# Fitting a nanobody to a RelE/ParE toxin

How can a binder cover a largely helical surface where greasy side chains lie beside acidic ones? Burying the former is favorable, while taking water from the latter is costly. Here that surface belongs to a Capnocytophaga type II toxin-antitoxin system RelE/ParE family toxin. All structures and effects below come from comparing computed models, not from measurement.

Target: MWDVRWSFEAESQYIDILSFWIEHNFSNTYSQKIMKAVEEAEETLSQNPYIAEEKEDCKNGIYFKYRKIVILRNFSLIYIVREAVEIVAFWDNRQDPQKLEI

Starting nanobody: QVQLVESGGGSVQAGGSLRLSCAASGSISGLNRMGWFRQAPGKEREGVAALSLAYGDTYYANSVKGRFTVSLDNAKNTVYLQMNSLKPEDTALYYCAALRITFGKRSRVEMDWYWGQGTQVTVSA

Backbone model:
């Protein structure tokens, strides 16, 4: 079993998305669905973090590798595998929370 | 334990203004959002306005945009709702609400809602 850890930035992004949908809907319901789906994804990653294809990108001349899984068709969970599974970003590809930083 | 105390409700003629206040006390560290909901008799509670405590962003229901303004006084831990151009349809019991979202152990998230007792706003035609 792998430990699953969230960076501070990823935790902040996740909380902001949950808060946005609560405010937008004035209800917990959709945010609770997001939470359940994220918990299921964390469990899956703890058992096999290699289920997603590794990707490479370059930013400011620095190459980095990452993996991505999609939550509820609309959210991207970005992670890397080191001594633990490190979740480094979480964002909504369709909603204006994409202004959140990585 | 968070306590929310509303004030400023009352009766006003259509076109008038009221300012509601919500003072927050207790364990208020880490609150993410504060805002206002309302409920008219026989209707479901609906969101009115909200403010992010971390970023200052605001959100308004379409029915109140341009007429209502939510704001924060950090020194008093008090959120205000300025209600202008009031209509009879704005008649309701107005609740202050606060939301705490905490990232617990093993990345579990907990959501805690806190509610005031409400303040009545009545708008006469």
């Amino acid at each position: 079993m792998w430990d699953v850890r969230w960076s501070f930035e990823a935790e902040s992004q996740y909380i902001d998305i949950l808060s946005f949908w609560i405010e937008h809907n004035f209800s917990n319901t959709y945010s609770q669905k997001i939470m359940k789906a994220v918990e299921e994804a964390e469990e899956t990653l703890s058992q096999n973090p290699y289920i997603a294809e590794e990707k490479e990108d370059c930013k400011n001349g620095i190459y980095f590798k990452y993996r991505k899984i999609v939550i509820l068709r609309n959210f991207s969970l970005i992670y890397i595998v080191r001594e633990a599974v490190e979740i480094v970003a979480f964002w909504d590809n369709r909603q204006d929370p994409q202004k959140l930083e990585i | 334990q968070v306590q929310l105390v509303e004030s400023g409700g009352g009766s006003v003629q259509a076109g008038g203004s009221l300012r509601l206040s919500c003072a927050a006390s207790g364990s208020i560290s880490g609150l993410n959002r504060m805002g206002w909901f309302r409920q008219a008799p026989g209707k479901e509670r609906e969101g009115v306005a909200a403010l992010s405590l971390a970023y200052g962003d605001t959100y308004y229901a379409n029915s109140v945009k341009g007429r209502f303004t939510v704001s924060l006084d950090n020194a008093k831990n008090t959120v205000y709702l300025q209600m202008n151009s009031l209509k009879p349809e704005d008649t309701a019991l107005y609740y202050c609400a606060a939301l705490r979202i905490t990232f617990g152990k093993r990345s579990r998230v907990e959501m805690d809602w806190y509610w005031g007792q409400g303040t009545q706003v009545t708008v006469s035609a």

Numbering is sequential along each chain, not by an antibody scheme. Each step edits the parent, the best nanobody so far.

## Step 1

Binder F103, in CDR3, rests against target W6, E11, Y14 and I15. Does F103I tighten or loosen the modelled complex?

Prediction: It loosens the complex. No reliable pose emerges, suggesting that branched isoleucine cannot replace the broad ring.

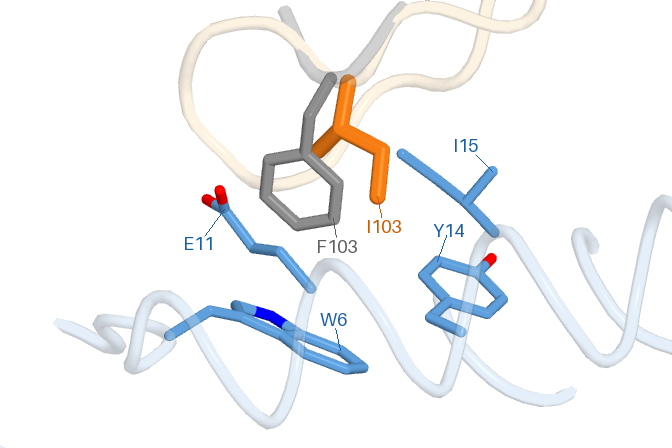
F103I, with the old side chain gray, the new orange, and target W6, E11, Y14 and I15 blue. Only one of the repeated predictions is pictured each time, with dashes for its possible hydrogen bonds; the text goes by what most predictions agree on, which may be fewer bonds.

## Step 2

Should we expect F103L, facing those same target residues, to leave binding intact or change it?

Prediction: Change it, for the worse. The pose is again uncertain, so hydrophobicity alone seems insufficient.

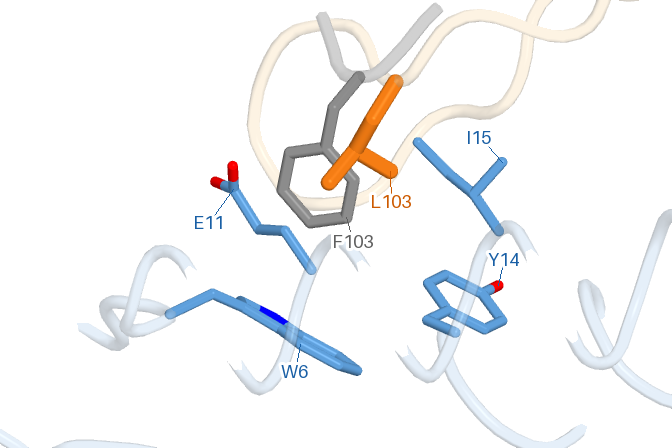
F103L beside target W6, E11, Y14 and I15.

## Step 3

In CDR3, L99 touches target I22, I101 meets target I15 and S19, and R106 grazes target E42. What happens to affinity with L99M+I101R+R106Q?

Prediction: Affinity falls. The binder has no dependable placement. Arginine may suit its partly nonpolar surroundings poorly, but no edit is isolated.

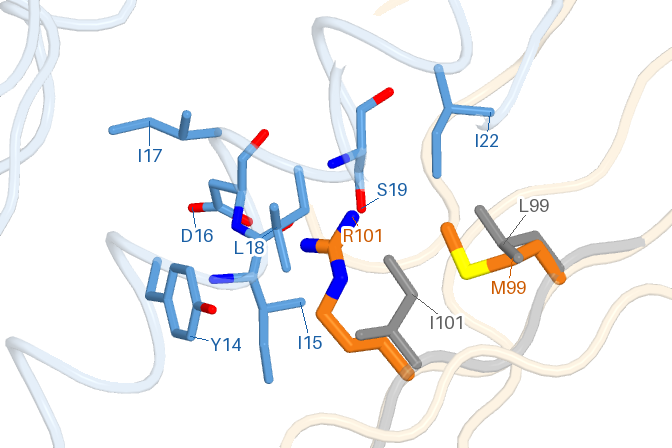
I101R and L99M, overlaid on the parent's pose, near target I15, S19 and I22.

## Step 4

Binder R33, in CDR1, lies against target S19 and E23. Can R33Y be regarded as beneficial for engagement?

Prediction: Yes, greatly, and this becomes the parent. Tyrosine packs against target E23, while binder R108 gains a salt bridge to target E39. A long cation may fit position 33 badly despite the nearby acid.

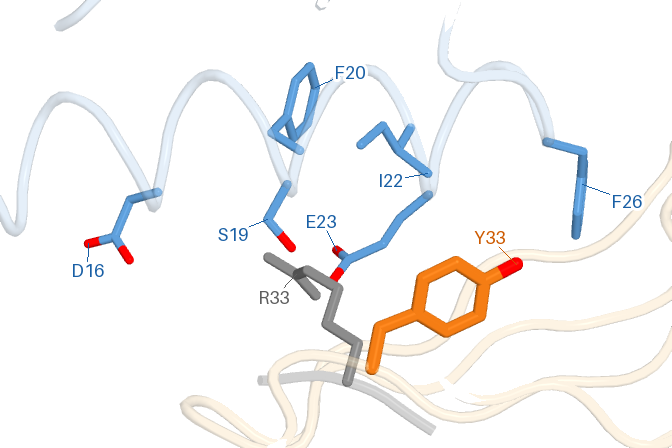
R33Y near target S19, I22 and E23.

## Step 5

Binder A54 in CDR2 has no lasting contact, while M111 in CDR3 touches target L18, I22 and M35. Would A54K+M111I be affinity-maturing?

Prediction: Yes, it matures affinity, and both edits are kept. Lysine forms a hydrogen bond with target S12 and a salt bridge with target D16. Isoleucine meets target I22, N28 and M35. Charge pairing, firmer packing or both could contribute.

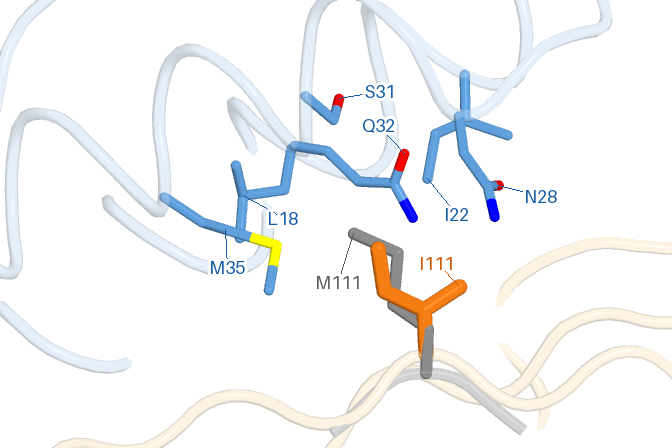
M111I among target L18, I22, N28 and M35.

## Step 6

Binder Y33 leans on target E23. Does Y33T tighten or loosen the modelled complex?

Prediction: It tightens the complex and is carried forward. Threonine keeps the packing and adds a hydrogen bond to target E23, though binder S107 loses contact with target W6. The shorter side chain probably places its hydroxyl better for the carboxylate.

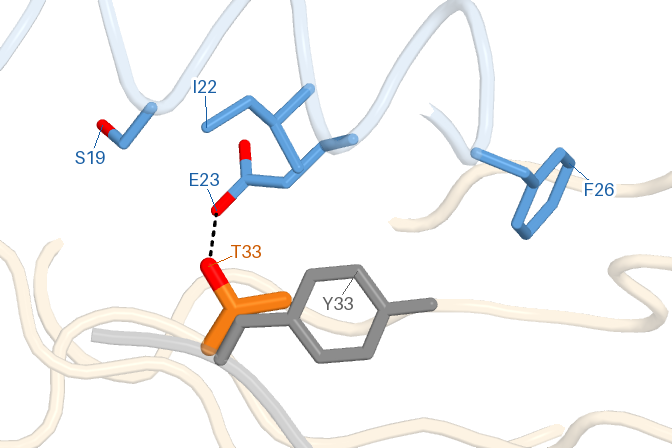
Y33T near target S19, E23 and F26.

## Step 7

In CDR2, A50 touches target E23 and F26, and Y59 touches target F20 and E23. In CDR3, W113 packs against target I22 and N28, hydrogen-bonding to the latter. Should A50H+Y59H+W113Y leave binding intact or change it?

Prediction: Change it, for the worse. Binder H50 adds a hydrogen bond to the target E23 backbone, H59 trades target F20 for H24, and Y113 retains only target I22. The losses may outweigh the new bond.

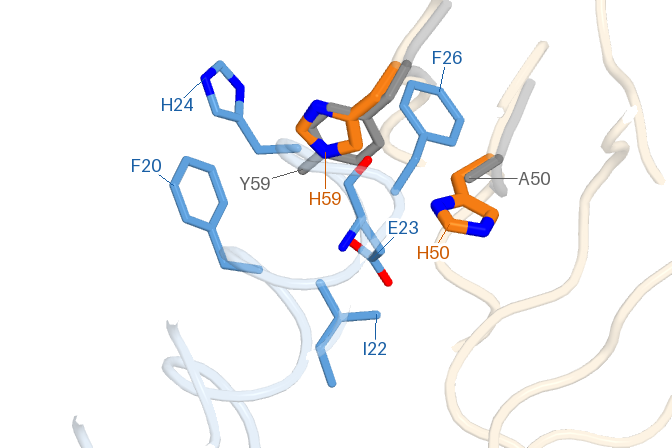
Y59H and A50H beside target F20, E23, H24 and F26.

## Step 8

Binder K105, in CDR3, makes no persistent contact. What happens to affinity with K105R?

Prediction: Affinity holds about steady, and the parent stays. Arginine finds no partner either, which likely explains the indifference.

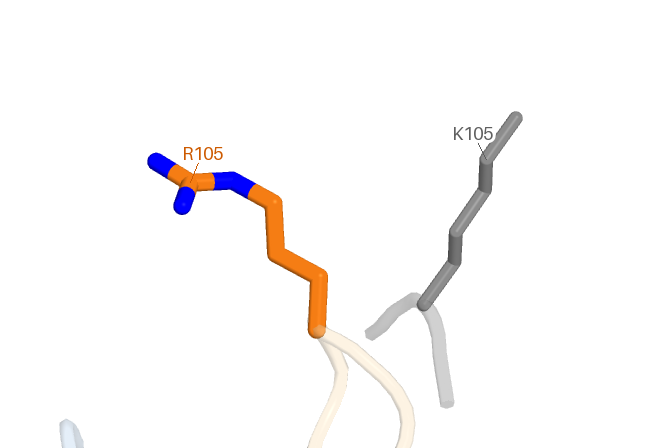
K105R, with no target residue near enough to draw.

## Step 9

Binder V109, in CDR3, sits against target Y14, L18 and M35. Is V109P beneficial for engagement?

Prediction: No, it is essentially inconsequential and is not kept. Proline touches the same residues, apparently supplying similar nonpolar bulk.

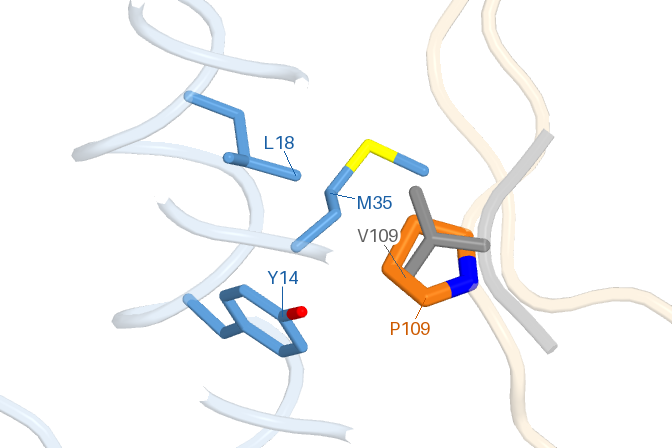
V109P against target Y14, L18 and M35.

## Step 10

Binder N32 in CDR1 brushes target I15, S19 and E23. Binder Y59 contacts target F20 and E23, and binder I101 covers target I15, L18 and S19. Would N32H+Y59W+I101T be affinity-maturing?

Prediction: No, it erodes affinity. Histidine packs against target I15 and S19, and tryptophan adds target H24. Threonine hydrogen-bonds to target S19 but gives up L18. Lost nonpolar packing is one possible cause.

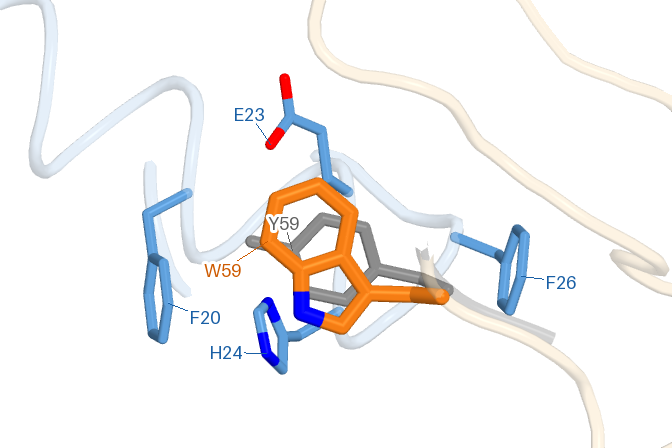
Y59W near target F20, E23 and H24.

## Step 11

Binder M34 in CDR1 lacks stable contacts. Y55 in CDR2 packs against and hydrogen-bonds to target D16, and binder V109 meets target Y14, L18 and M35. Does M34L+Y55F+V109N tighten or loosen the modelled complex?

Prediction: It tightens the complex, and all three edits are kept. Leucine stays off the interface, and phenylalanine retains only the packing. Asparagine touches target Y14 and M35, hydrogen-bonding to Y14, and the binder R106 backbone gains a hydrogen bond to target E42. These bonds may help, but no single edit can be credited.

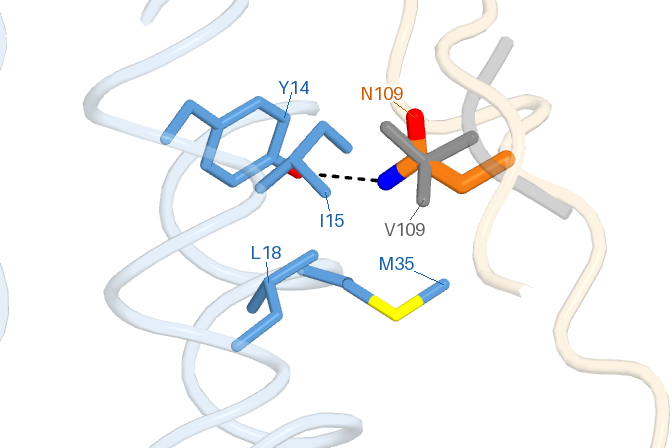
V109N beside target Y14, L18 and M35.

## Step 12

Binder K105 now skims target D3, V4 and E42. Should K105R leave this parent's binding intact or change it?

Prediction: Leave it about intact, so lysine stays. Arginine forms a salt bridge with target D3 and a hydrogen bond to the target V4 backbone. These may merely repay the cost of displacing water.

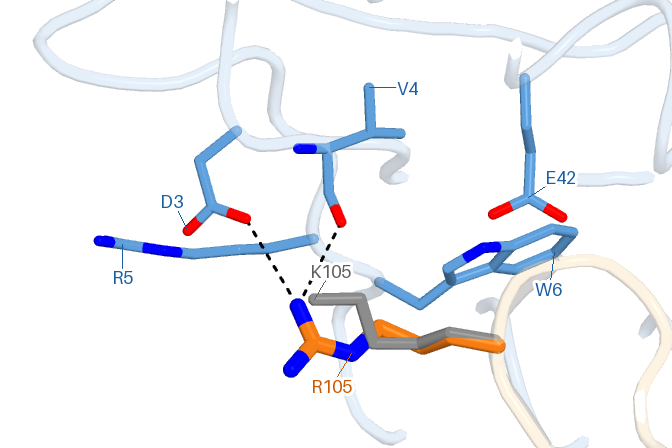
K105R near target D3, V4 and E42.

## Step 13

Binder N109 contacts target Y14 and M35, binder I111 contacts target I22, N28 and M35, and binder W113 contacts target I22 and N28. What happens to affinity with N109I+I111T+W113K?

Prediction: Affinity falls sharply. The pose shifts, putting isoleucine on target I22, S31 and M35, threonine on target I22 and N28, and lysine on target F26. Losing the indole's packing and these positions' hydrogen bonds to target Y14 and N28 plausibly unseats CDR3.

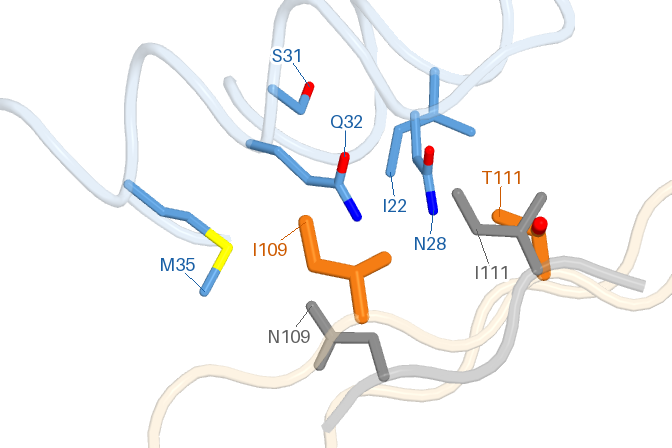
N109I and I111T near target I22, N28 and M35, with the parent overlaid on the new pose.

## Step 14

Binder T33 hydrogen-bonds to target E23, while binder K105 grazes target D3, V4 and E42. Can T33K+K105L be regarded as beneficial?

Prediction: No, it is strongly detrimental. No trustworthy pose remains. The result fits the idea that long cations suit position 33 poorly, although K105L may share the blame.

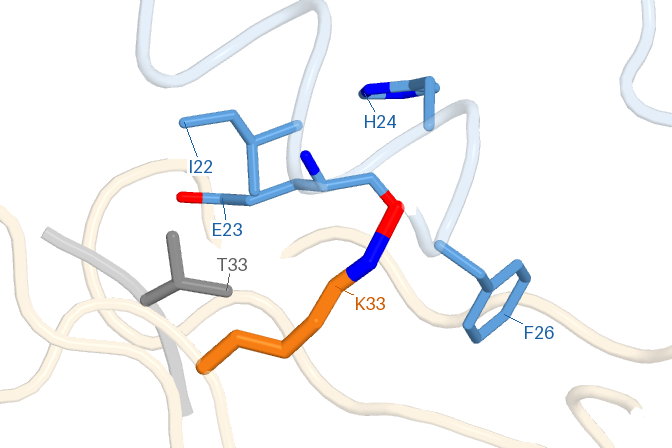
T33K near target I22, E23 and F26.

## Step 15

Binder F103 lies against target W6, E11, Y14 and I15. Binder W113 covers target I22 and hydrogen-bonds to N28. Would F103L+W113F be affinity-maturing?

Prediction: No, it erodes affinity. Leucine misses target W6, and phenylalanine touches target I22 and N28 without a hydrogen bond. Binder R106 and S107 also lose hydrogen bonds, suggesting that the smaller side chains support the loop less well.

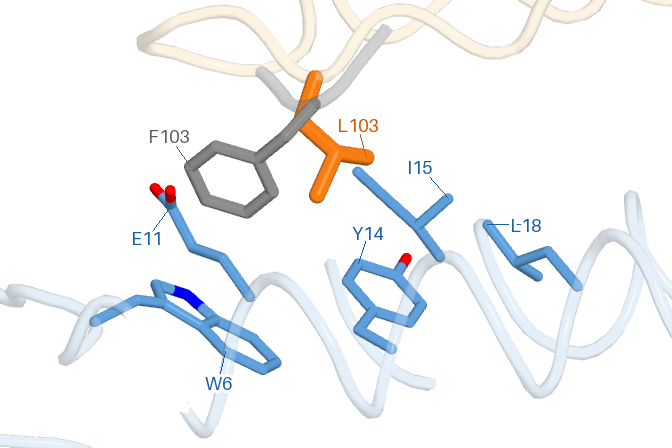
F103L among target W6, E11, Y14 and I15.

## Step 16

In CDR2, S52 just reaches target E23 and D57 has no regular partner. Binder I101 covers target I15, L18 and S19. Does S52L+D57E+I101L tighten or loosen the modelled complex?

Prediction: It loosens the complex greatly. Binder L52 presses on target E23, E57 brushes target F20, and L101 adds target I22. Binder S107 loses target M35 but hydrogen-bonds to target E42. Crowding an acid with leucine may be costly, though the contacts do not readily explain so large a drop.

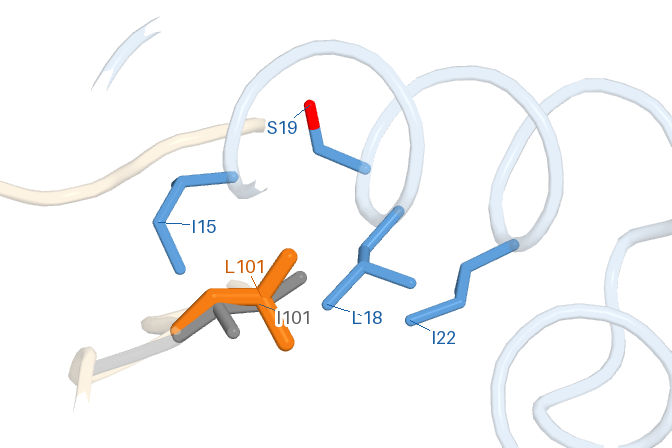
I101L beside target I15, L18, S19 and I22.

## What the target wants

The best design comes from step 11. It carries R33T+M34L+A54K+Y55F+V109N+M111I and is predicted to bind far better than the start, with a confidently modelled interface.

Final nanobody: QVQLVESGGGSVQAGGSLRLSCAASGSISGLNTLGWFRQAPGKEREGVAALSLKFGDTYYANSVKGRFTVSLDNAKNTVYLQMNSLKPEDTALYYCAALRITFGKRSRNEIDWYWGQGTQVTVSA

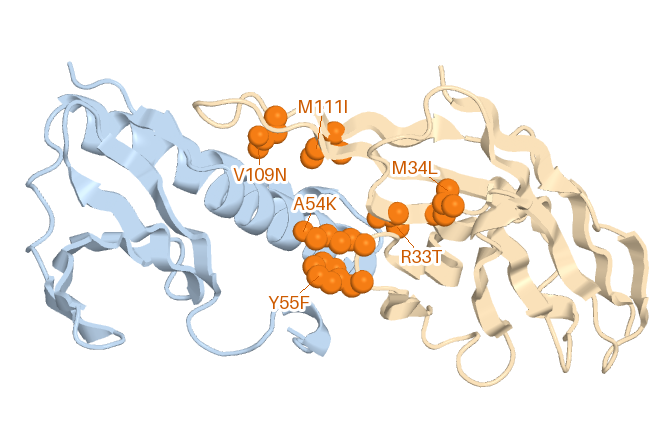
The final complex, target pale blue and binder pale orange, with changed side chains as orange spheres.

The predictions favor a nonpolar CDR3 core: an aromatic ring at 103 reaching target W6 and Y14, isoleucine at 101 over target I15 and L18, and isoleucine at 111 with tryptophan at 113 around target I22. Of these, only position 103 is tested alone.

Around that core they favor well-placed polar groups, most clearly threonine at 33 for target E23. Lysine at 54 for target D16 and asparagine at 109 for target Y14 each belong to a favorable combination. Binder F37 and Y59 cover target F26 and F20, respectively, while binder R106 and S107 supply further hydrogen bonds.

The models argue against aliphatic replacements at 103 and long cations at 33 and, less certainly, against replacing binder Y59, I101 or W113. Extra contacts alone, as with arginine at 105, need not improve predicted binding.